Mutating a helical minibinder against a ubiquitin-like protein

The target, a vertebrate ubiquitin-like protein: MTGNIPVDMINLRLILVSGKTKEFLFSPNDSAADIAKHVYDNWPMDWEEEQVSSPNIVRLIYQGRFLHGNVTLGVLKLPLGKTTVMHLVARETLPEPNSQGQRNREKTGESNCCVIL

The starting minibinder, 77 residues long: SLALDEAKSLADLVIRYPEEVREMIRNQARALLRMRLSRRIKRLLRRIYRAAERGDVRAMRRIARRLLRVVEREMNQ

Backbone model:
């Protein structure tokens, strides 16, 4: 622990499915997609077993919900100068809240392909 | 504390995705049990771990909701 987090930044502590963790600093203007790409480009050496093939399959989860790629940390009103915990999943191992496809399933009678586990 | 934040994050996930997070529960609960947490929270982490091992989704969600309440209470102390 190096002490102080910049007062205008957010320290994200990311937890993998494996239980490994790493902390990264971001600004309120960084989106979930920006964060995923940054983590992909700066993939920690001790996360080698969890390495992924592209940033597009990296997802962030906050308060049990997937963040849409365009959501910024500022919109989430995360406290500046403090640490926030999120999960990072390196593939689609968890179903996203399906605000676009799942919502339409009940109205249109879309097929049984939407079995969400 | 950081440990409380991590426990809260796990509880939130289990409530929403109990079936999908069984592996994550095993790994993260073990890591949390090594951290500085109250005896009550550690007992709930062990209980949720055992519920996940037996595939008891109803118990997993029930314990996760209780864990969340206890964690939030301790965060406010």
């Amino acid at each position: 622990m190096t002490g102080n987090i910049p007062v205008d930044m957010i320290n994200l502590r990311l937890i993998l499915v494996s239980g490994k963790t790493k902390e990264f600093l971001f600004s309120p203007n960084d989106s979930a997609a920006d964060i995923a790409k940054h983590v992909y480009d700066n993939w920690p050496m001790d996360w080698e077993e969890e390495q992924v093939s592209s940033p597009n399959i990296v997802r962030l989860i906050y308060q049990g919900r997937f963040l849409h790629g365009n959501v910024t940390l500022g919109v989430l009103k995360l406290p500046l100068g403090k640490t926030t915990v999120m999960h990072l999943v390196a593939r689609e191992t968890l179903p996203e809240p399906n605000s676009q496809g799942q919502r339409n399933r009940e109205k249109t009678g879309e097929s049984n392909c939407c079995v969400i586990l | 504390s950081l440990a409380l934040d991590e426990a809260k994050s796990l509880a939130d996930l289990v409530i929403r995705y109990p079936e999908e997070v069984r592996e994550m529960i095993r790994n993260q609960a073990r890591a949390l049990l090594r951290m500085r947490l109250s005896r009550r929270i550690k007992r709930l982490l062990r209980r949720i771990y055992r519920a996940a091992e037996r595939g008891d989704v109803r118990a997993m969600r029930r314990i996760a909701r209780r864990l969340l309440r206890v964690v939030e209470r301790e965060m406010n102390q």

The site lay across the target's strands, where hydrophobic Ile15, Ile61 and Val85 accompanied His87 and Arg13. Two loops flanked them, one carrying Val17 and Ser18, the other running from Gln63 to Phe66. Every structure and binding outcome here was predicted computationally, and none was measured.

From the binder's first helix, Glu6 formed a salt bridge with target Arg13, Ser9 hydrogen-bonded to target His87, and Leu13 rested against target Ile61, Gly64 and His87. From its second helix, Met24 covered target Val17 and His87, while Asn27 and Gln28 hydrogen-bonded to the target's Val17 backbone and His87, respectively. Each mutant was made from, and compared with, the best binder so far, which we will call the parent.

1. The Asp12Phe+Gln28Val+Glu72Arg mutant's predicted affinity increased greatly, and it became the parent. Phe12 lay against target Gln63, as the aspartate had, but offered a broad, uncharged face. Val28 gave up the hydrogen bond to target His87, and Arg72, on the fourth helix, stayed clear of the interface. Binder Met24 also reached target Val89. The new ring was a plausible source of the gain, although no mutant isolated it.

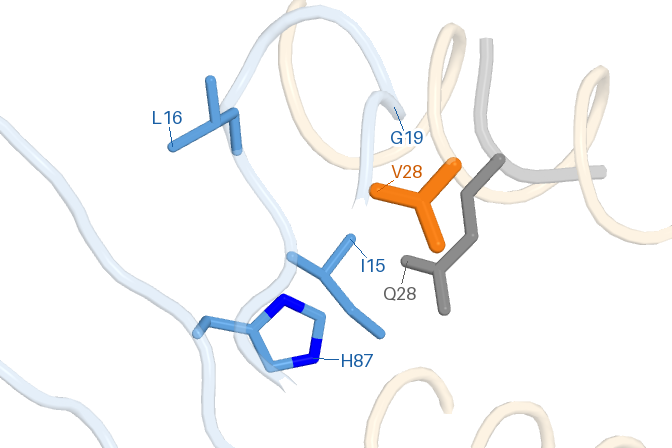
Gln28Val beside target Ile15, Leu16, Gly19 and His87, with the old side chain gray, the new one orange and target residues blue. The close-ups each come from a single predicted structure, whose polar contacts are dashed; the description keeps to bonds found in a majority of the models.

2. Modeling suggested that, upon Leu13Arg+Tyr17Ser+Glu19Arg, the binder lost much of its affinity. The mutant could not be placed reliably, so we have only the parent's contacts to go on. There, Leu13 touched target Ile61 and His87, and Tyr17, in the loop after the first helix, touched target Phe66 and Pro97. Putting a charge into the first patch and removing a ring from the second could both have hurt.

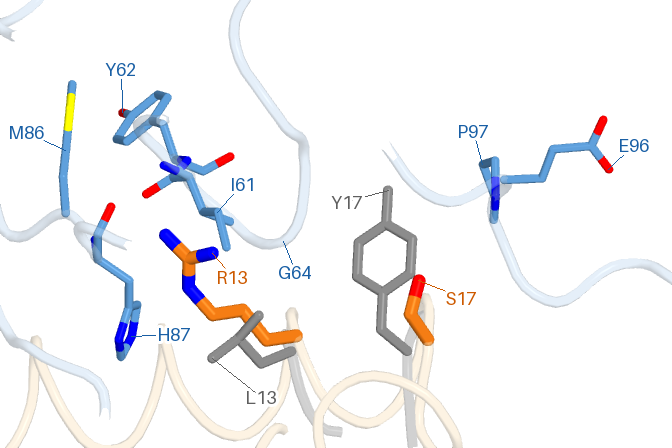
Leu13Arg+Tyr17Ser, laid onto the parent's pose, near target Ile61, Gly64, His87 and Pro97.

3. Leu13Arg+Arg16Asp+Pro18Thr yielded a far looser binder in the prediction, with no dependable bound arrangement. Binder Arg16 had sat close to target Arg65, so an aspartate might have relieved repulsion, but any such benefit was hidden. Arginine at position 13, shared with the previous mutant, was the common suspect.

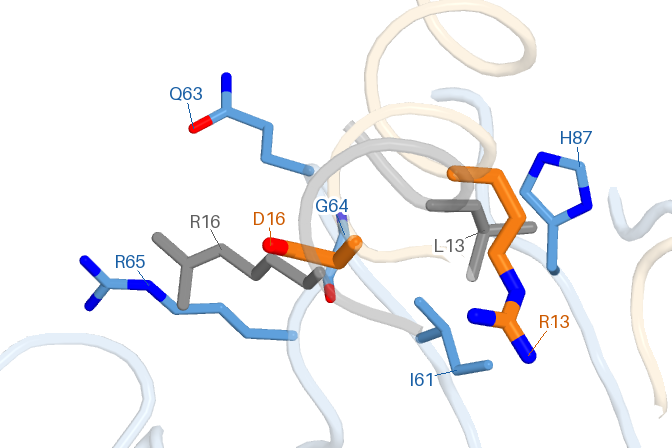
Leu13Arg+Arg16Asp with target Ile61, Gln63, Gly64, Arg65 and His87.

4. The computed affinity of Phe12Thr+Tyr17Val+Asn27Ser decreased sharply. Thr12 still met target Gln63, but Val17 only grazed target Gly64, abandoning the tyrosine's partners. Ser27 stayed against target Ser18 yet lost the hydrogen bond to the target's Val17 backbone, probably for lack of reach. Any of these smaller side chains could have contributed.

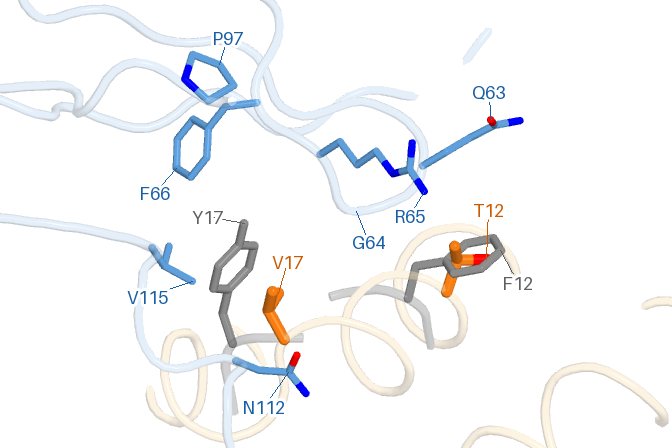
Phe12Thr+Tyr17Val with target Gln63, Gly64, Phe66 and Pro97.

5. Upon Leu10Pro+Tyr17Ile, the binder was predicted to lose a great deal of affinity, and its placement became uncertain. Leu10 had only brushed target His87, but proline lacks the backbone hydrogen a helix needs and may have distorted the first helix. Isoleucine also removed the ring that had met target Phe66.

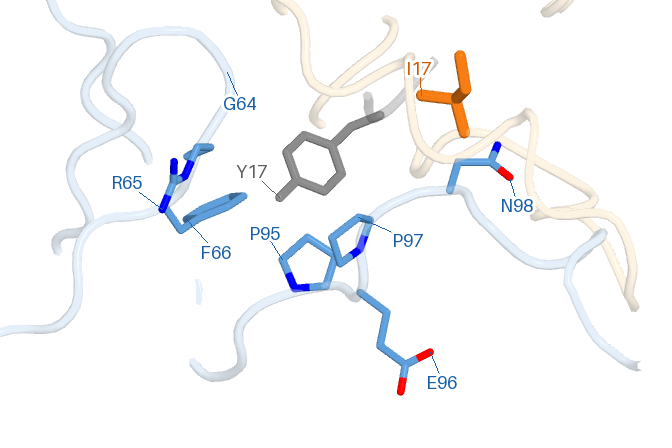
Tyr17Ile, laid onto the parent's pose, near target Gly64, Arg65, Phe66 and Pro97.

6. Leu10His+Tyr17Trp+Glu20Ala gave a looser modelled binder. Trp17 spread over target Ile61, Gly64, Arg65 and Phe66, Ala20 settled against target Pro95, and His10 remained marginal. Binder Met24, however, lost target Val89. The contacts did not clearly explain the decline, but touching more of the target was evidently not enough.

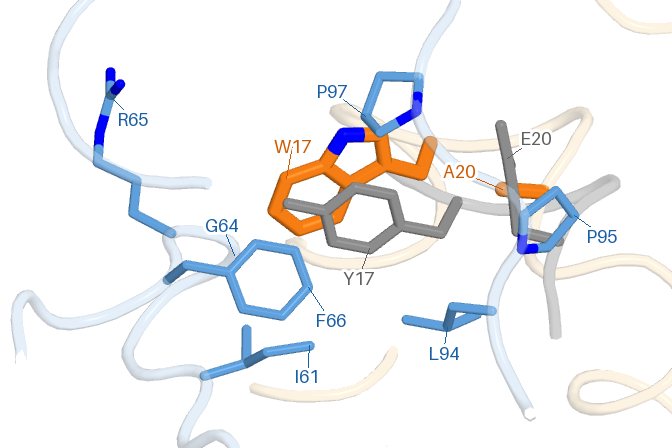
Tyr17Trp+Glu20Ala with target Ile61, Gly64, Arg65, Phe66 and Pro95.

7. The Phe12His+Glu19Pro mutant's predicted affinity was roughly maintained, and the parent was kept. Histidine lay against target Gln63 as phenylalanine had, suggesting that a more polar ring could serve there. Binder position 19 made no lasting contact before or after, and its loop apparently tolerated proline.

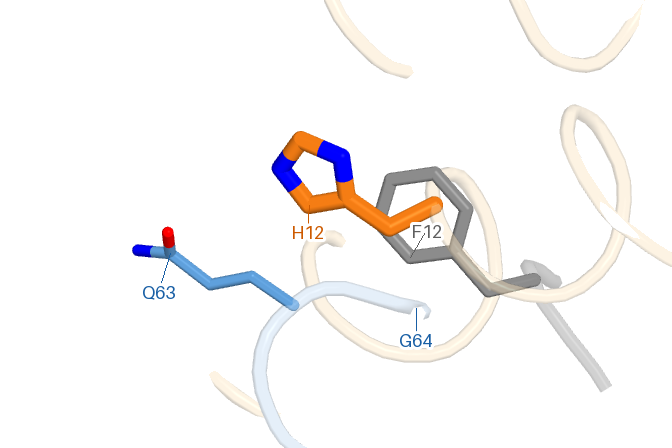
Phe12His with target Gln63 and Gly64.

8. Modeling suggested that Ser9Ala+Phe12Tyr cost the binder affinity. Tyr12 preserved the contact with target Gln63. Ala9 leaned on target Val85 but, without a hydroxyl, could not hydrogen-bond to target His87. Losing the small polar serine seemed the likelier cause, although the two mutations were not separated.

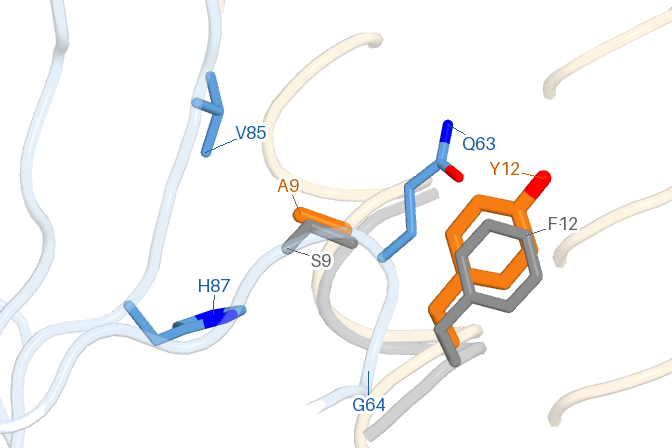
Ser9Ala+Phe12Tyr with target Gln63, Gly64, Val85 and His87.

9. Phe12Val+Met24Ala+Arg61Glu yielded a binder expected to be much looser. The long, flexible Met24 had spanned target Val17, His87 and Val89, and of these alanine reached only Val17. That probably left the middle of the interface underfilled. Val12 still touched target Gln63, though losing the ring may also have mattered, while binder position 61 stayed out of contact.

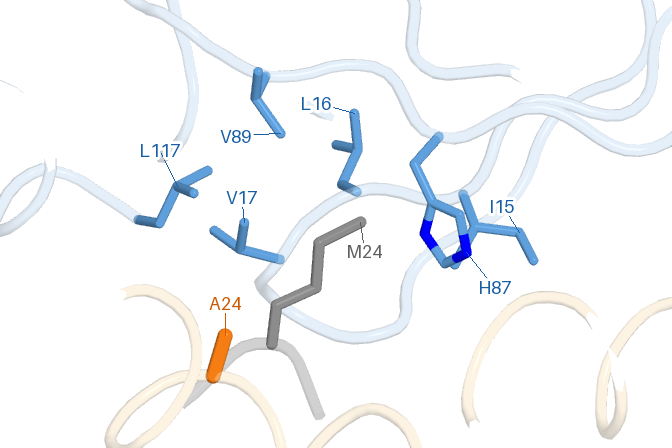
Met24Ala with target Ile15, Leu16, Val17, His87 and Val89.

10. The computed affinity of Leu2Trp+Val28Glu+Arg61Thr fell steeply, leaving no trustworthy complex to inspect. In the parent, Leu2 had rested on target Arg13, and Val28 had skimmed target Ile15, Leu16, Gly19 and His87. Tryptophan may have been too bulky, or glutamate too costly to strip of water in largely nonpolar surroundings.

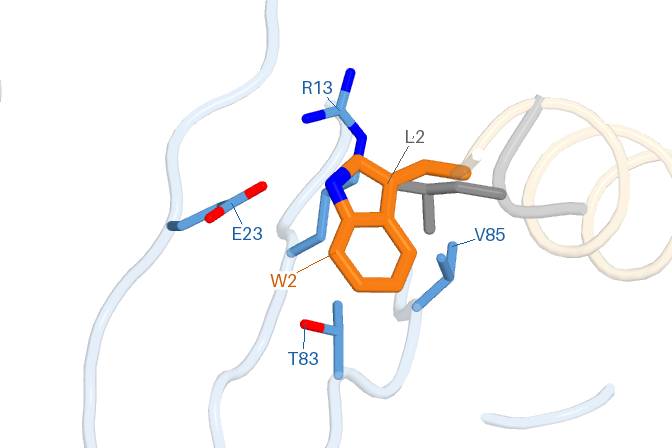
Leu2Trp with target Arg13, Glu23, Thr83 and Val85.

11. Upon Tyr17Gln+Val28Gln, the binder gained predicted affinity, and this mutant became the parent. Gln17 stayed against target Phe66 and added a hydrogen bond to the target's Gly64 backbone. Gln28, the starting residue, recovered its hydrogen bond to target His87 and its fit against Ile15, while binder Ser9 traded its own His87 bond for contact with target Val85. Both amides plausibly helped, so the first mutant may have improved despite its valine.

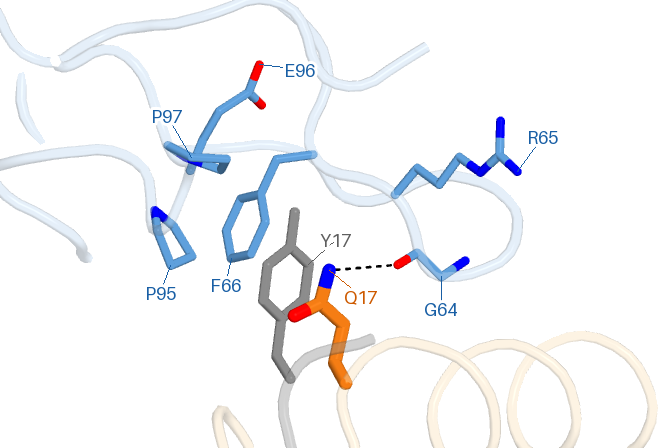
Tyr17Gln with target Gly64, Arg65, Phe66 and Pro97.

12. Phe12Leu+Leu13Gln+Gln17Asp produced a far looser binder in the model, one that could not be positioned with confidence. The mutations removed the ring beside target Gln63, put a polar group where leucine had met target Ile61 and His87, and replaced the amide bonded to target Gly64. Aspartate's charged side chain cannot donate a hydrogen bond, but all three mutations remained suspects.

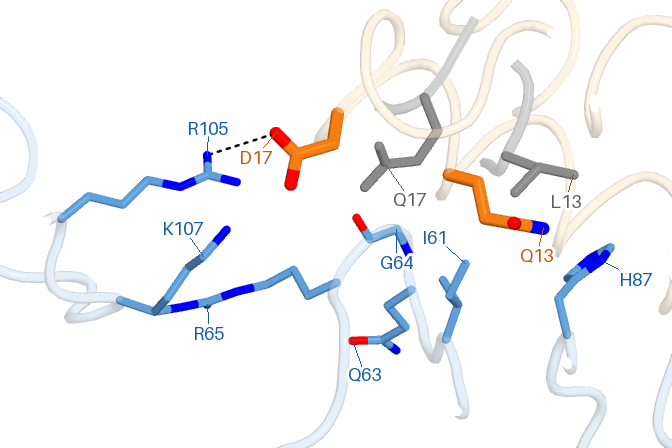
Leu13Gln+Gln17Asp with target Ile61, Gln63, Gly64, Arg65 and His87.

13. The Asp5Glu+Val21Phe+Ala31Asn mutant's predicted affinity increased, making it the parent. Val21 had scarcely reached target Arg91, whereas Phe21 nestled among target Ile61, Phe66 and Val89, taking over the first two from binder Leu13 and Gln17. Asn31 hydrogen-bonded to the target's Gly19 backbone, where alanine had made no stable contact. Glu5 remained peripheral, so the gain probably came from the filled hydrophobic patch, the new bond or both.

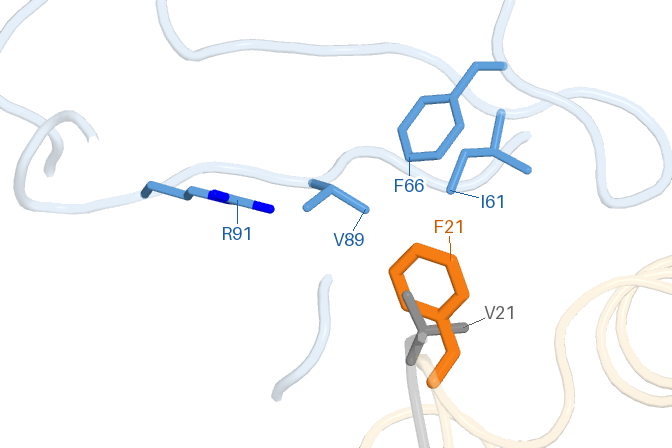
Val21Phe with target Ile61, Phe66, Val89 and Arg91.

14. Modeling suggested that, upon Phe12Tyr+Gln17Asn+Arg72Glu, the binder retained about the same affinity, and the parent stood. Tyr12 still met target Gln63, and the shorter amide of Asn17 still bonded to the target's Gly64 backbone. The charge reversal lay outside the interface. Tyrosine's apparent tolerance here strengthened the case against Ser9Ala in the eighth mutant.

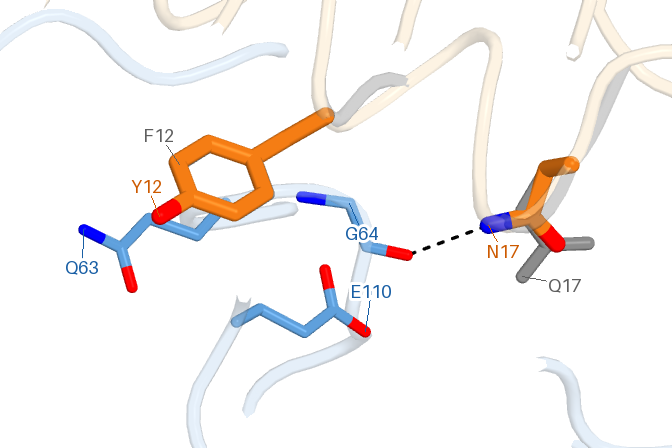
Phe12Tyr+Gln17Asn near target Gln63 and Gly64, with the parent laid onto the mutant's pose.

15. Glu5Ile+Ser9Leu+Leu13Ala yielded much weaker computed binding. Ile5 engaged target Val85, and Leu9 reached target Tyr62, Val85, Met86 and His87. Ala13, however, lost target His87, and binder Phe21, Met24 and Asn27 lost target Val89, Leu16 and Ser18, respectively. Moving bulk along the first helix may have unseated the second.

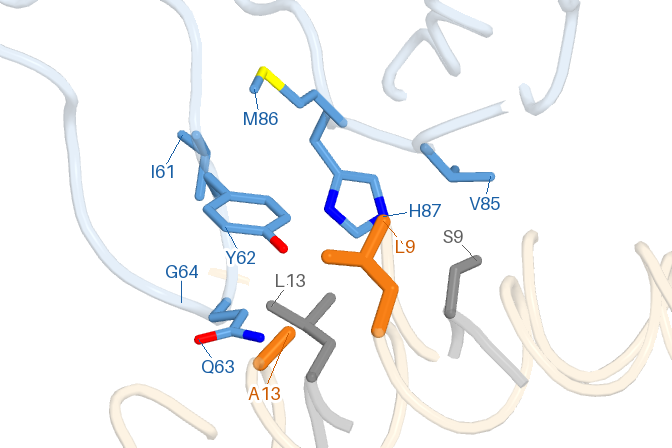
Ser9Leu+Leu13Ala with target Tyr62, Gly64, Val85, Met86 and His87.

16. The modelled affinity of Leu10Phe+Leu13Phe+Phe21Met decreased. Phe10 stayed at the margin, and Phe13 touched target Ile61 as well as His87. Met21 kept target Val89 but let go of Ile61 and Phe66. A ring at position 13 apparently could not make up for the one removed from position 21.

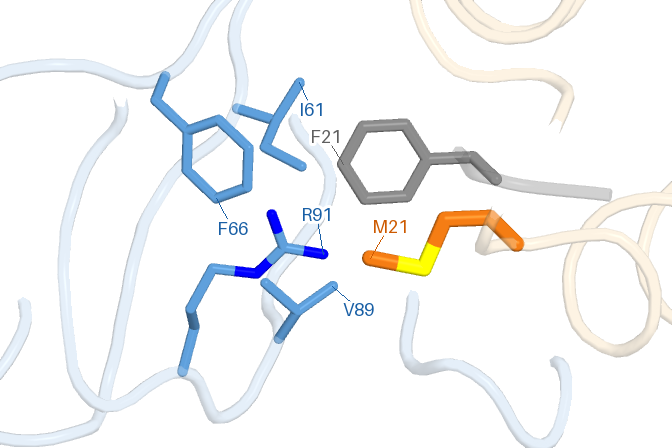
Phe21Met with target Ile61, Phe66, Val89 and Arg91.

The best design overall was the thirteenth mutant, predicted to bind far better than the start, with a confidently modelled interface. It carried Asp5Glu+Asp12Phe+Tyr17Gln+Val21Phe+Ala31Asn+Glu72Arg, with Gln28 restored.

Its sequence: SLALEEAKSLAFLVIRQPEEFREMIRNQARNLLRMRLSRRIKRLLRRIYRAAERGDVRAMRRIARRLLRVVRREMNQ

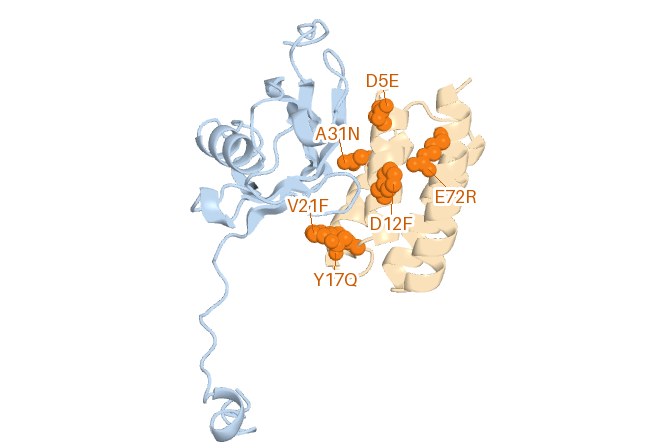
The whole final complex, with the target pale blue, the binder pale orange and side chains that differ from the start as orange spheres.

So what did this target want? The predictions favored a hydrophobic center, with binder Leu13 against target His87, Phe21 among target Ile61, Phe66 and Val89, and Met24 across target Leu16, Val17, His87 and Val89. Around it they favored amides that made hydrogen bonds: binder Gln28 to target His87, and Gln17 (or Asn17), Asn27 and Asn31 to the target backbone at Gly64, Val17 and Gly19, respectively. They also favored an aromatic ring at binder position 12, beside target Gln63, and a small serine at position 9. Binder Leu2 and Glu6 remained against target Arg13, and binder Arg16 bonded to the target's Gln63 backbone.

The predictions disfavored mutants with a charged, polar or tiny residue at binder position 13, alanine at 24, glutamate at 28, or proline within the first helix, as well as added bulk that came with lost central contacts. Because the mutations always came in groups, each of these preferences remained an inference.